The target is a CoA pyrophosphatase from a Rhodospirillaceae bacterium, an enzyme that breaks down coenzyme A; the chain shown may be only one of its domains.

Target sequence: MKPLVAASVLIPIVDRPKGLTVLFTRRSQKLKNHPGQISFPGGRAEKDDKDVVATALRESQEEIGLRPERVNVLGQLGLCLTGTGFEVTPVVGLIKEPLGLSLSANEVTETFEIPLLLLLDEHRYRTDTAVLPSGEEREFYIFDYPQRYIWGATAQMLVDLRKLLES

The site studied here mixes characters. Strand residues Arg126 to Leu132, with Glu137, supply charged and polar groups. Phe140, Ile142, Tyr149 and Trp151 form a greasy, aromatic area, and the loops at Gln29 to Pro35 and Gly83 to Thr84 border it. The binder is a nanobody, which reaches the site mainly through its second and third binding loops, CDR2 and CDR3.

Starting nanobody, the first template: QVQLQESGGGLVQAGGSLRLSCAASGTTLSRIIIGWYRQAPGKQREWVAGITRRGSTFYADFVKGRFTISRDNAKNTVFLQMNSLKPEDTAVYYCNRIFPDEDIDDAPWGKGTQVTVSS

Modelled complex:
């Protein structure tokens, strides 16, 4: 019965003229934890955050300069539990152009977008396993996209988004 | 405790090839995800490539098809085949375990293996 650390991410759906996309970040190589990984903007809840939405929007503004008033929050996905003891709430938001991004280079080296239609294609997902330090074997998803390696919790959240949109 | 030892570095002319090895003791490499990293003098360590238990491979953008990571379970060894080497590939190369969504900050780094690419 270990206390979990609350965290939140924004899944930013961007309304582009050619269709909906999802915005991702690549973590700075300067970070000790998960350098260079592809993820959603987000982080740990802070005491002054009103709720999970506030956490997701604050972290998004800090990391990529996305202003909270630009985000039309559509809802949340179910909790995603990480092997490191984080309890992550994914918040889904819709953003229209222009994004007005300003990256915090110490935290994020780039952003990029993938068409939502590709992220909903189940044939682009496969599974793999890892053995945690506890000895527990855990299965995770990998999303297949050229040079954009999306796996672990980020891929799980995409699977959860697909399932929600298909219900 | 997992211990990883890098080898196979050396001096090579631009355009040449090297194969790096990552040998493990204290664990079976087929049970973990292994990554290669590099660190040039005065720069921060950066991720190069990774291989999962089921053989999925991942590469940093700067690799651009020049490097191939592979695993030989019988030898308990992971390899990094480095082709078309450039002077900017000069660095000490390290292997270490990686795991999605986990901090593996407790795994010590090895001594690494020096790769020097002359122009």
């Amino acid at each position: 019965m270990k206390p979990l650390v609350a965290a939140s991410v924004l899944i930013p759906i961007v309304d582009r003229p050619k269709g909906l996309t999802v915005l991702f970040t690549r973590r700075s190589q300067k970070l000790k934890n998960h350098p260079g990984q592809i993820s959603f903007p987000g982080g740990r809840a802070e005491k002054d955050d009103k709720d999970v939405v506030a956490t997701a929007l604050r972290e998004s503004q800090e990391e990529i300069g996305l202003r909270p008033e630009r985000v039309n929050v559509l809802g949340q996905l179910g909790l995603c539990l990480t092997g490191t003891g984080f309890e992550v709430t994914p918040v889904v938001g819709l953003i229209k152009e222009p994004l007005g991004l300003s990256l915090s280079a110490n935290e994020v080296t780039e952003t990029f977008e993938i068409p939502l239609l590709l992220l909903l294609d189940e044939h682009r997902y496969r599974t793999d396993t890892a053995v945690l330090p506890s000895g527990e074997e855990r299965e995770f998803y990998i999303f297949d996209y050229p040079q954009r390696y999306i796996w672990g919790a980020t891929a799980q959240m995409l699977v959860d988004l697909r399932k929600l949109l298909e219900s | 405790q997992v211990q990883l030892q890098e080898s196979g570095g050396g001096l090579v002319q631009a355009g040449g090839s090297l194969r790096l090895s990552c040998a493990a003791s204290g664990t079976t490499l087929s049970r973990i995800i292994i990554g290669w990293y590099r660190q040039a003098p005065g720069k921060q360590r950066e991720w190069v490539a990774g291989i999962t238990r089921r053989g999925s491979t991942f590469y940093a953008d700067f690799v651009k098809g020049r490097f191939t990571i592979s695993r030989d379970n019988a030898k308990n060894t992971v390899f990094l085949q480095m082709n078309s080497l450039k002077p900017e590939d000069t660095a000490v190369y390290y292997c270490n375990r990686i795991f999605p969504d986990e901090d593996i900050d407790d795994a010590p780094w090895g001594k690494g293996t020096q790769v020097t690419v002359s122009s």

Residues are numbered sequentially along each chain as shown. Everything reported here, structures and outcomes alike, is a model's prediction and not a laboratory measurement.

Begin in CDR3 with p.Pro100Tyr + p.Asp101His + p.Glu102His. In the template, Pro100 packs against the target's Phe140 and Trp151. Asp101 bonds to the backbone of Ala153 and sits against Thr82 and Gly152, while the backbone of Glu102 bonds to His34. What happens when all three change?

The candidate ranks far worse, and the template stays. The model finds no placement it trusts, so there are no new contacts to read. Losing two acidic side chains at once may contribute, but the three replacements cannot be separated.

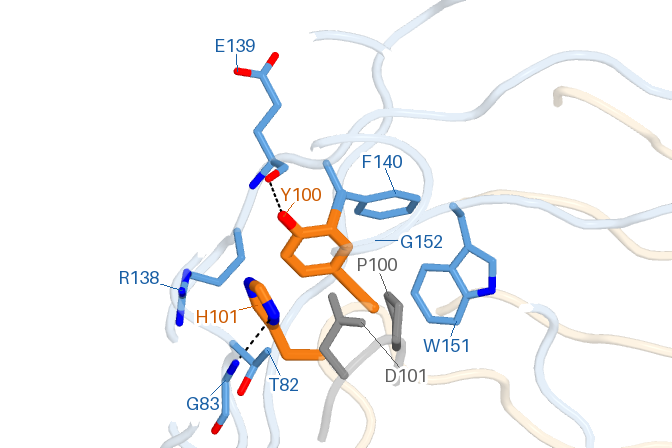
Binder replacements p.Pro100Tyr and p.Asp101His near target residues Phe140, Trp151 and Gly152, with old side chains gray, new ones orange and target residues blue. Dashes in these pictures mark polar contacts in a single prediction; only those that persist from model to model count as bonds in the text.

Now consider p.Arg54Glu + p.Phe58Asp + p.Asp101Leu. In CDR2, Arg54 hydrogen-bonds to the target's Thr127 and packs on Asp128, and Phe58 lies against Ile142, Tyr149 and Trp151. Asp101 has the contacts just described. Can the interface absorb this set?

The predicted effect is strongly negative, so the template is kept. No dependable pose emerges. One likely problem is charge: Glu54 would bring a negative group towards the target's Asp128.

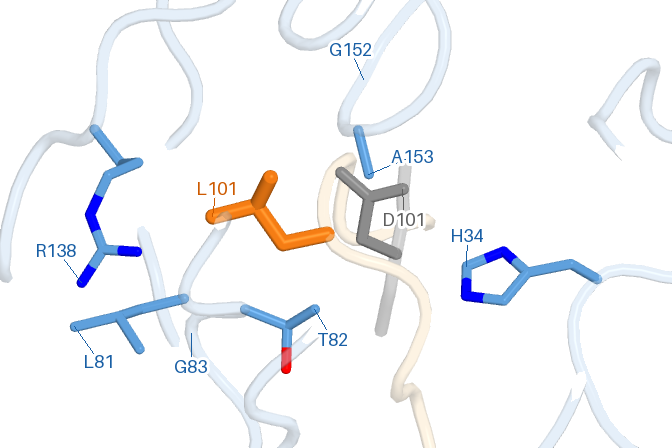
Binder replacement p.Asp101Leu, with target residues His34, Arg138, Gly152 and Ala153 among those drawn.

How would p.Thr57Ile + p.Tyr59His + p.Asp103Lys fare? Thr57 only grazes the target's Tyr149, Tyr59 bonds to that residue through its backbone, and Asp103 lightly touches His34 and Thr84.

This candidate ranks worse, and the template does not change. Positions 57 and 103 keep their faint contacts, but His59 loses the backbone bond. Arg31 gains a backbone bond to Val131, the backbone of Asp101 switches from Thr84 to His34, and Glu102 no longer packs on Thr84. The contacts name no single culprit; placing a positive charge at 103, near a target loop that holds Lys30 and Lys32, may be part of it.

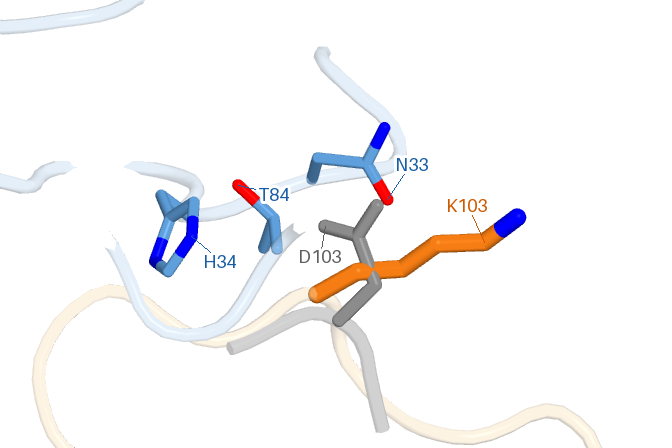
Binder replacement p.Asp103Lys beside target residues Asn33, His34 and Thr84.

Next comes p.Thr52Tyr + p.Ser56Asp + p.Pro100Asp. Thr52 hydrogen-bonds to the target's Asp128, Ser56 bonds to Arg126, and Pro100 packs on Phe140 and Trp151. Would you expect a gain from an acid facing Arg126?

Predicted binding is much weaker, and the template stands. The model cannot settle the complex, so any benefit of Asp56 remains untested. A plausible cost is Asp100, which would put a charge against two aromatic rings.

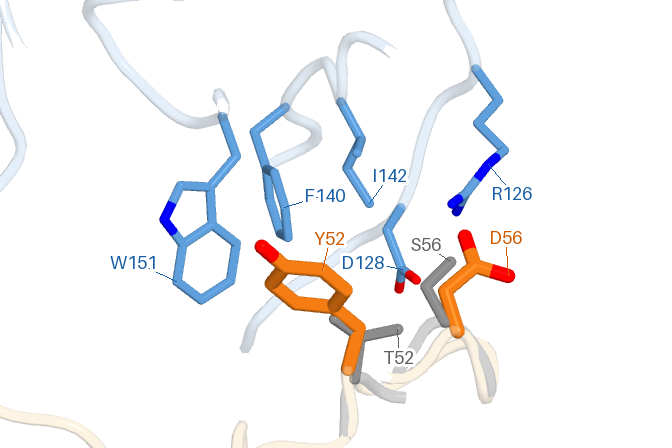
Binder replacements p.Thr52Tyr and p.Ser56Asp laid onto the earlier design's pose, near target residues Arg126, Asp128 and Ile142.

What of p.Leu29Ile + p.Ile98Leu + p.Phe99Tyr? Leu29 has no steady contact with the target, Ile98 packs on Trp151, and Phe99 packs on Leu132.

The candidate ranks better and becomes the new template. Leu98 now packs on His34 as well as Trp151, and the backbone of Tyr99 bonds to His34. The wider contact of Leu98 probably helps, though the gain belongs to the trio as tested. Ile29 still has no steady contact.

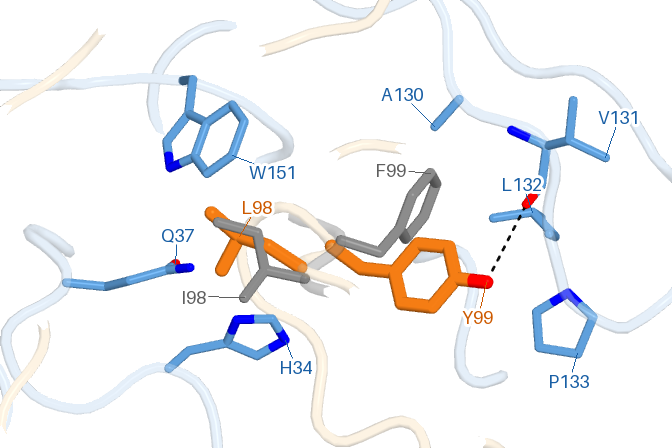
Binder replacements p.Ile98Leu and p.Phe99Tyr around target residues His34, Leu132, Pro133 and Trp151.

On this new template, try p.Arg31Lys + p.Thr52Ile + p.Tyr59Met. Arg31 just brushes the target's Val131, Thr52 bonds to Asp128 and packs on it and Trp151, and Tyr59 makes slight contact with Tyr149. Which loss, if any, would matter?

The set is predicted to be highly deleterious and is not carried forward. The interface cannot be modelled with confidence. Ile52 has no polar group to offer Asp128, which is the clearest suspect among the three.

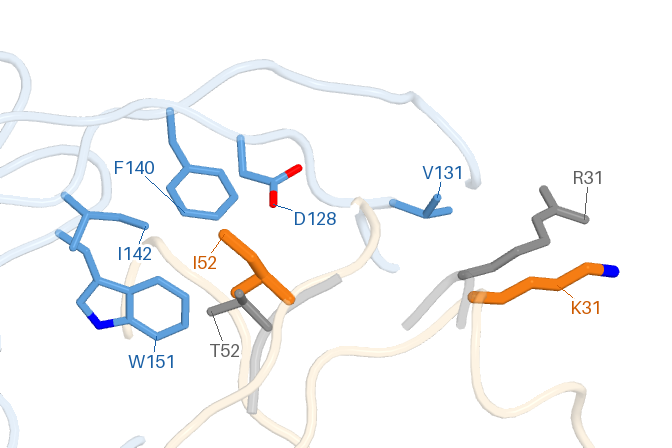
Binder replacements p.Arg31Lys and p.Thr52Ile, with target residues Asp128, Val131 and Trp151 among those drawn.

Does a positive charge at 54 have to be arginine? The candidate is p.Arg54Lys + p.Leu98Ile + p.Ile104Asp. Arg54 bonds to the target's Thr127, packs on Asp128 and bonds to it through its backbone; Leu98 packs on His34 and Trp151; Ile104 only grazes Asn33.

The combination is predicted to be neutral, and the template is retained. Lys54 bonds to the backbone of Thr127 and keeps both contacts with Asp128, Ile98 packs on Pro35 and Trp151, and Asp104 lightly touches Thr84. Lysine keeps the positive charge beside Asp128, which may explain why so little is lost.

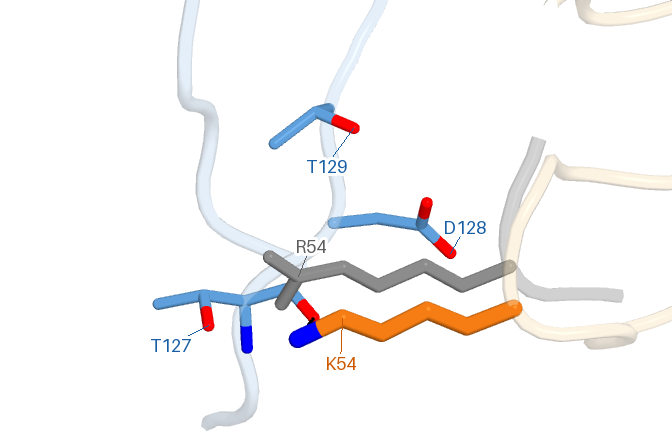
Binder replacement p.Arg54Lys beside target residues Thr127, Asp128 and Thr129.

Could larger, greasier side chains serve CDR3? Take p.Thr52Asn + p.Pro100Leu + p.Asp101Met. Thr52 bonds to the target's Asp128, Pro100 packs on Phe140, Trp151 and Gly152, and Asp101 packs on Gly152 and Ala153 while bonding to the latter's backbone.

The candidate ranks far worse, leaving the template as it was. No reliable arrangement is predicted. Met101 lacks the acidic group that bonds to Ala153, a reasonable partial explanation; Asn52, by contrast, is still polar.

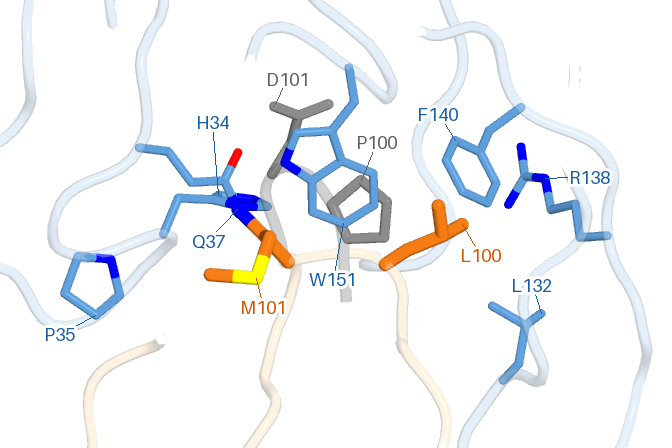
Binder replacements p.Pro100Leu and p.Asp101Met near target residues His34, Phe140 and Trp151.

Suppose the charge moves from one CDR2 position to another: p.Thr52Lys + p.Arg54Thr + p.Thr57Asp. Thr52 and Arg54 both engage the target's Asp128, Arg54 also bonds to Thr127, and Thr57 barely meets Tyr149. Is a lysine at 52 a fair exchange for the arginine at 54?

Apparently not: predicted binding is far weaker, and the template remains. The model gives no firm pose. Thr54 removes the positive charge from its usual place near Asp128, and Lys52 does not evidently make up for it.

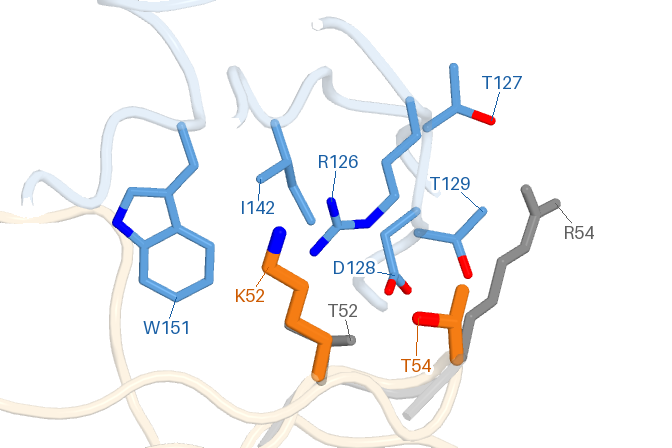
Binder replacements p.Thr52Lys and p.Arg54Thr laid onto the earlier design's pose, near target residues Thr127, Asp128 and Thr129.

Can one aromatic ring stand in for another? In p.Thr52Asn + p.Phe58Tyr + p.Tyr59Ser, Thr52 starts with its bond to the target's Asp128, Phe58 packs on Ile142, Tyr149 and Trp151, and Tyr59 grazes Tyr149.

The predicted effect is negative, and large; the template holds. Again the complex has no trustworthy geometry. Tyr58 keeps the ring but adds a polar hydroxyl in a greasy setting, which may be unwelcome, yet its two companions could equally be responsible.

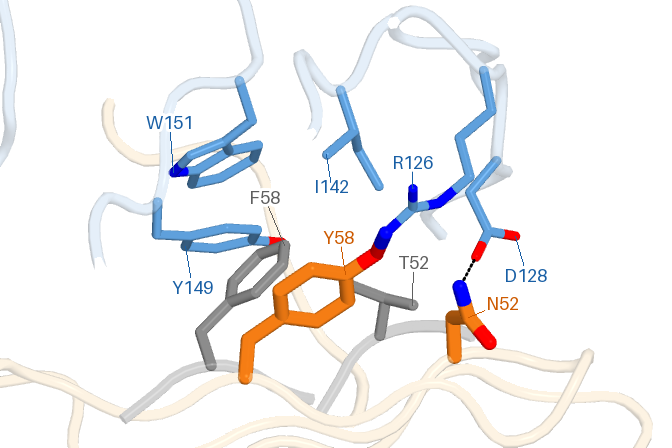
Binder replacements p.Thr52Asn and p.Phe58Tyr with target residues Asp128, Ile142, Tyr149 and Trp151.

Consider p.Arg31Lys + p.Arg53Leu + p.Pro100Glu. Arg31 is at the edge, near the target's Val131. Arg53 bonds to Thr129 and forms a salt bridge with Glu137, and Pro100 packs on Phe140, Trp151 and Gly152. How much rides on Arg53?

The trio ranks far worse, so nothing is carried forward. No confident interface is available to inspect. Leu53 cannot form a salt bridge with Glu137, a likely cost, although Glu100 may add its own.

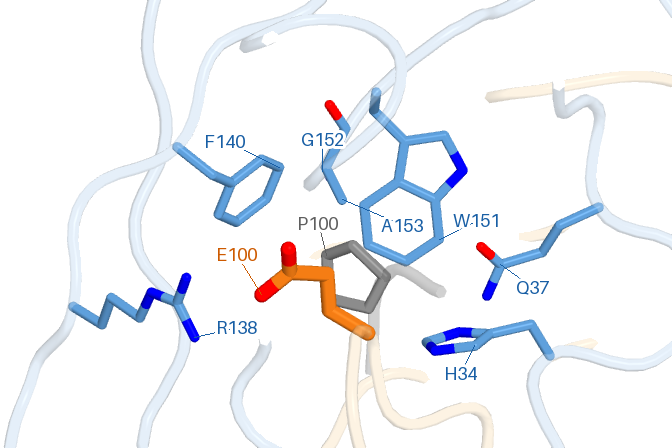
Binder replacement p.Pro100Glu near target residues Phe140, Trp151 and Gly152.

Now p.Phe58Tyr returns in different company, with p.Arg97Lys + p.Asp103Tyr. Phe58 packs on the target's Ile142, Tyr149 and Trp151, Arg97 touches Val131 lightly, and Asp103 packs on Asn33. Does the new context rescue Tyr58?

It does not: the candidate is predicted to be strongly deleterious, and the template is unchanged. The model offers no pose worth interpreting. Tyr58 has now appeared in two failing sets, which makes its added polarity more suspect without proving the point.

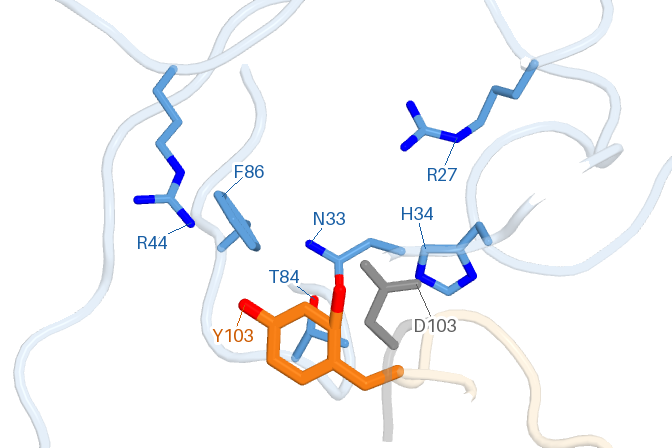
Binder replacement p.Asp103Tyr, with target residues Asn33, His34 and Thr84 among those drawn.

What about p.Ile32Leu + p.Arg54Lys + p.Ser56Thr? Ile32 has no steady target contact, Arg54 bonds to the target's Thr127 and sits on Asp128, and Ser56 bonds to Arg126.

This candidate ranks better and becomes the template. Thr56 keeps the bond to Arg126 and also packs on Ile142, while Lys54 bonds to the backbone of Thr127 and stays against Asp128. Leu32 still makes no steady contact, but neighbouring Ile33 now packs on Ala130. Threonine's extra methyl group suits Ile142 and may help, though the three replacements are not tested apart.

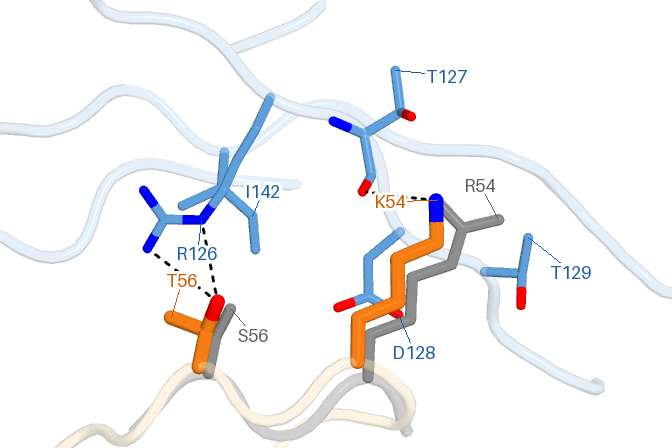
Binder replacements p.Arg54Lys and p.Ser56Thr near target residues Arg126, Thr127, Asp128 and Ile142.

Can an acid at 101 be longer? The test is p.Arg31Lys + p.Asp101Glu + p.Asp103Leu. Arg31 grazes the target's Val131, Asp101 packs on Gly152 and Ala153 and bonds to the backbone of Ala153, and Asp103 barely reaches Gln29.

The candidate ranks worse, and the template stays. Yet it gains contacts: Glu101 forms a salt bridge with Arg138 and bonds to the backbone of Gly83, and Leu103 packs on Thr84. The whole pose shifts, however, Asp101's contacts with Gly152 and Ala153 are gone, and the binder's Asp61 comes close to the target's Glu110, a like charge. Glutamate's extra length may contribute to the shift.

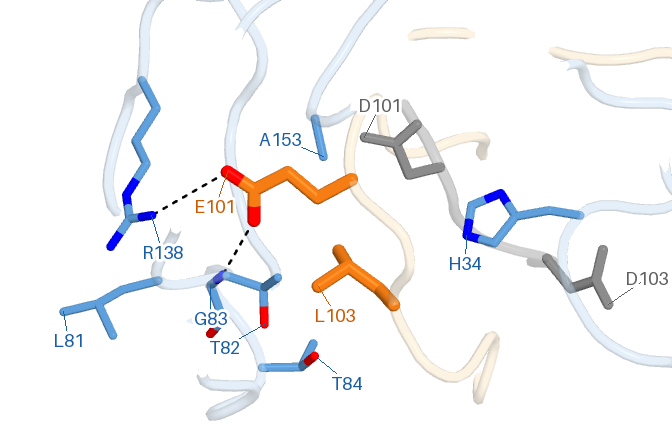
Binder replacements p.Asp101Glu and p.Asp103Leu near target residues Gly83, Thr84, Arg138 and Ala153.

Finally, p.Lys54Gln + p.Tyr99Gly + p.Asp101Asn. Lys54 bonds to the backbone of the target's Thr127 and packs on Asp128, Tyr99 packs on Leu132 and Pro133, and Asp101 holds Ala153. Are polarity and small size enough here?

Predicted binding is much weaker, and the template survives. No settled pose is found. Gly99 has no side chain to cover Leu132 and Pro133, a probable loss, while Gln54 and Asn101 each give up a charge.

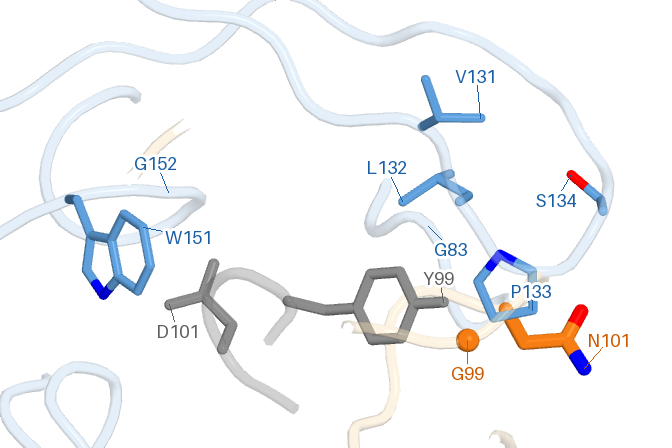
Binder replacements p.Tyr99Gly and p.Asp101Asn laid onto the earlier design's pose, near target residues Leu132, Pro133 and Gly152.

Which design is best overall? It is the one carrying p.Leu29Ile + p.Ile32Leu + p.Arg54Lys + p.Ser56Thr + p.Ile98Leu + p.Phe99Tyr, and it is predicted to rank far better than the start.

Final nanobody: QVQLQESGGGLVQAGGSLRLSCAASGTTISRLIIGWYRQAPGKQREWVAGITRKGTTFYADFVKGRFTISRDNAKNTVFLQMNSLKPEDTAVYYCNRLYPDEDIDDAPWGKGTQVTVSS

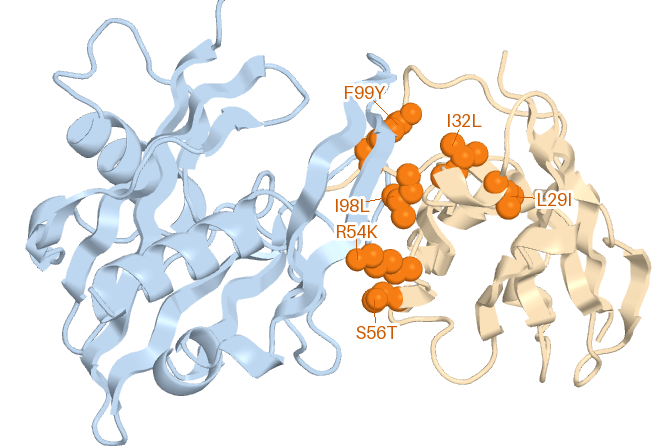
The whole final complex, with the target pale blue, the binder pale orange and the side chains that differ from the start shown as orange spheres.

So what does this target want from a binder? The predictions favor a positive side chain at 54, beside the target's Asp128: lysine and arginine both serve, while glutamate, threonine and glutamine appear only in failing sets. They favor keeping Arg53 for Glu137, and Thr52 for Asp128, since tyrosine, isoleucine, asparagine and lysine at 52 all fail in company. At 56, a small side chain with a hydroxyl suits Arg126, and threonine also reaches Ile142.

The greasy area calls for Phe58, a branched aliphatic residue at 98, and Pro100, where tyrosine, aspartate, leucine and glutamate all sit in losing sets. An aromatic at 99 covers Leu132. Asp101 looks best left alone, as even glutamate accompanies a shifted pose.

Avoid negative charge near Asp128, charge against Phe140 and Trp151, and the loss of acidic groups at 101 and perhaps 103. Because every candidate changes three positions together, these are leanings rather than proofs, and single replacements would be the way to test them.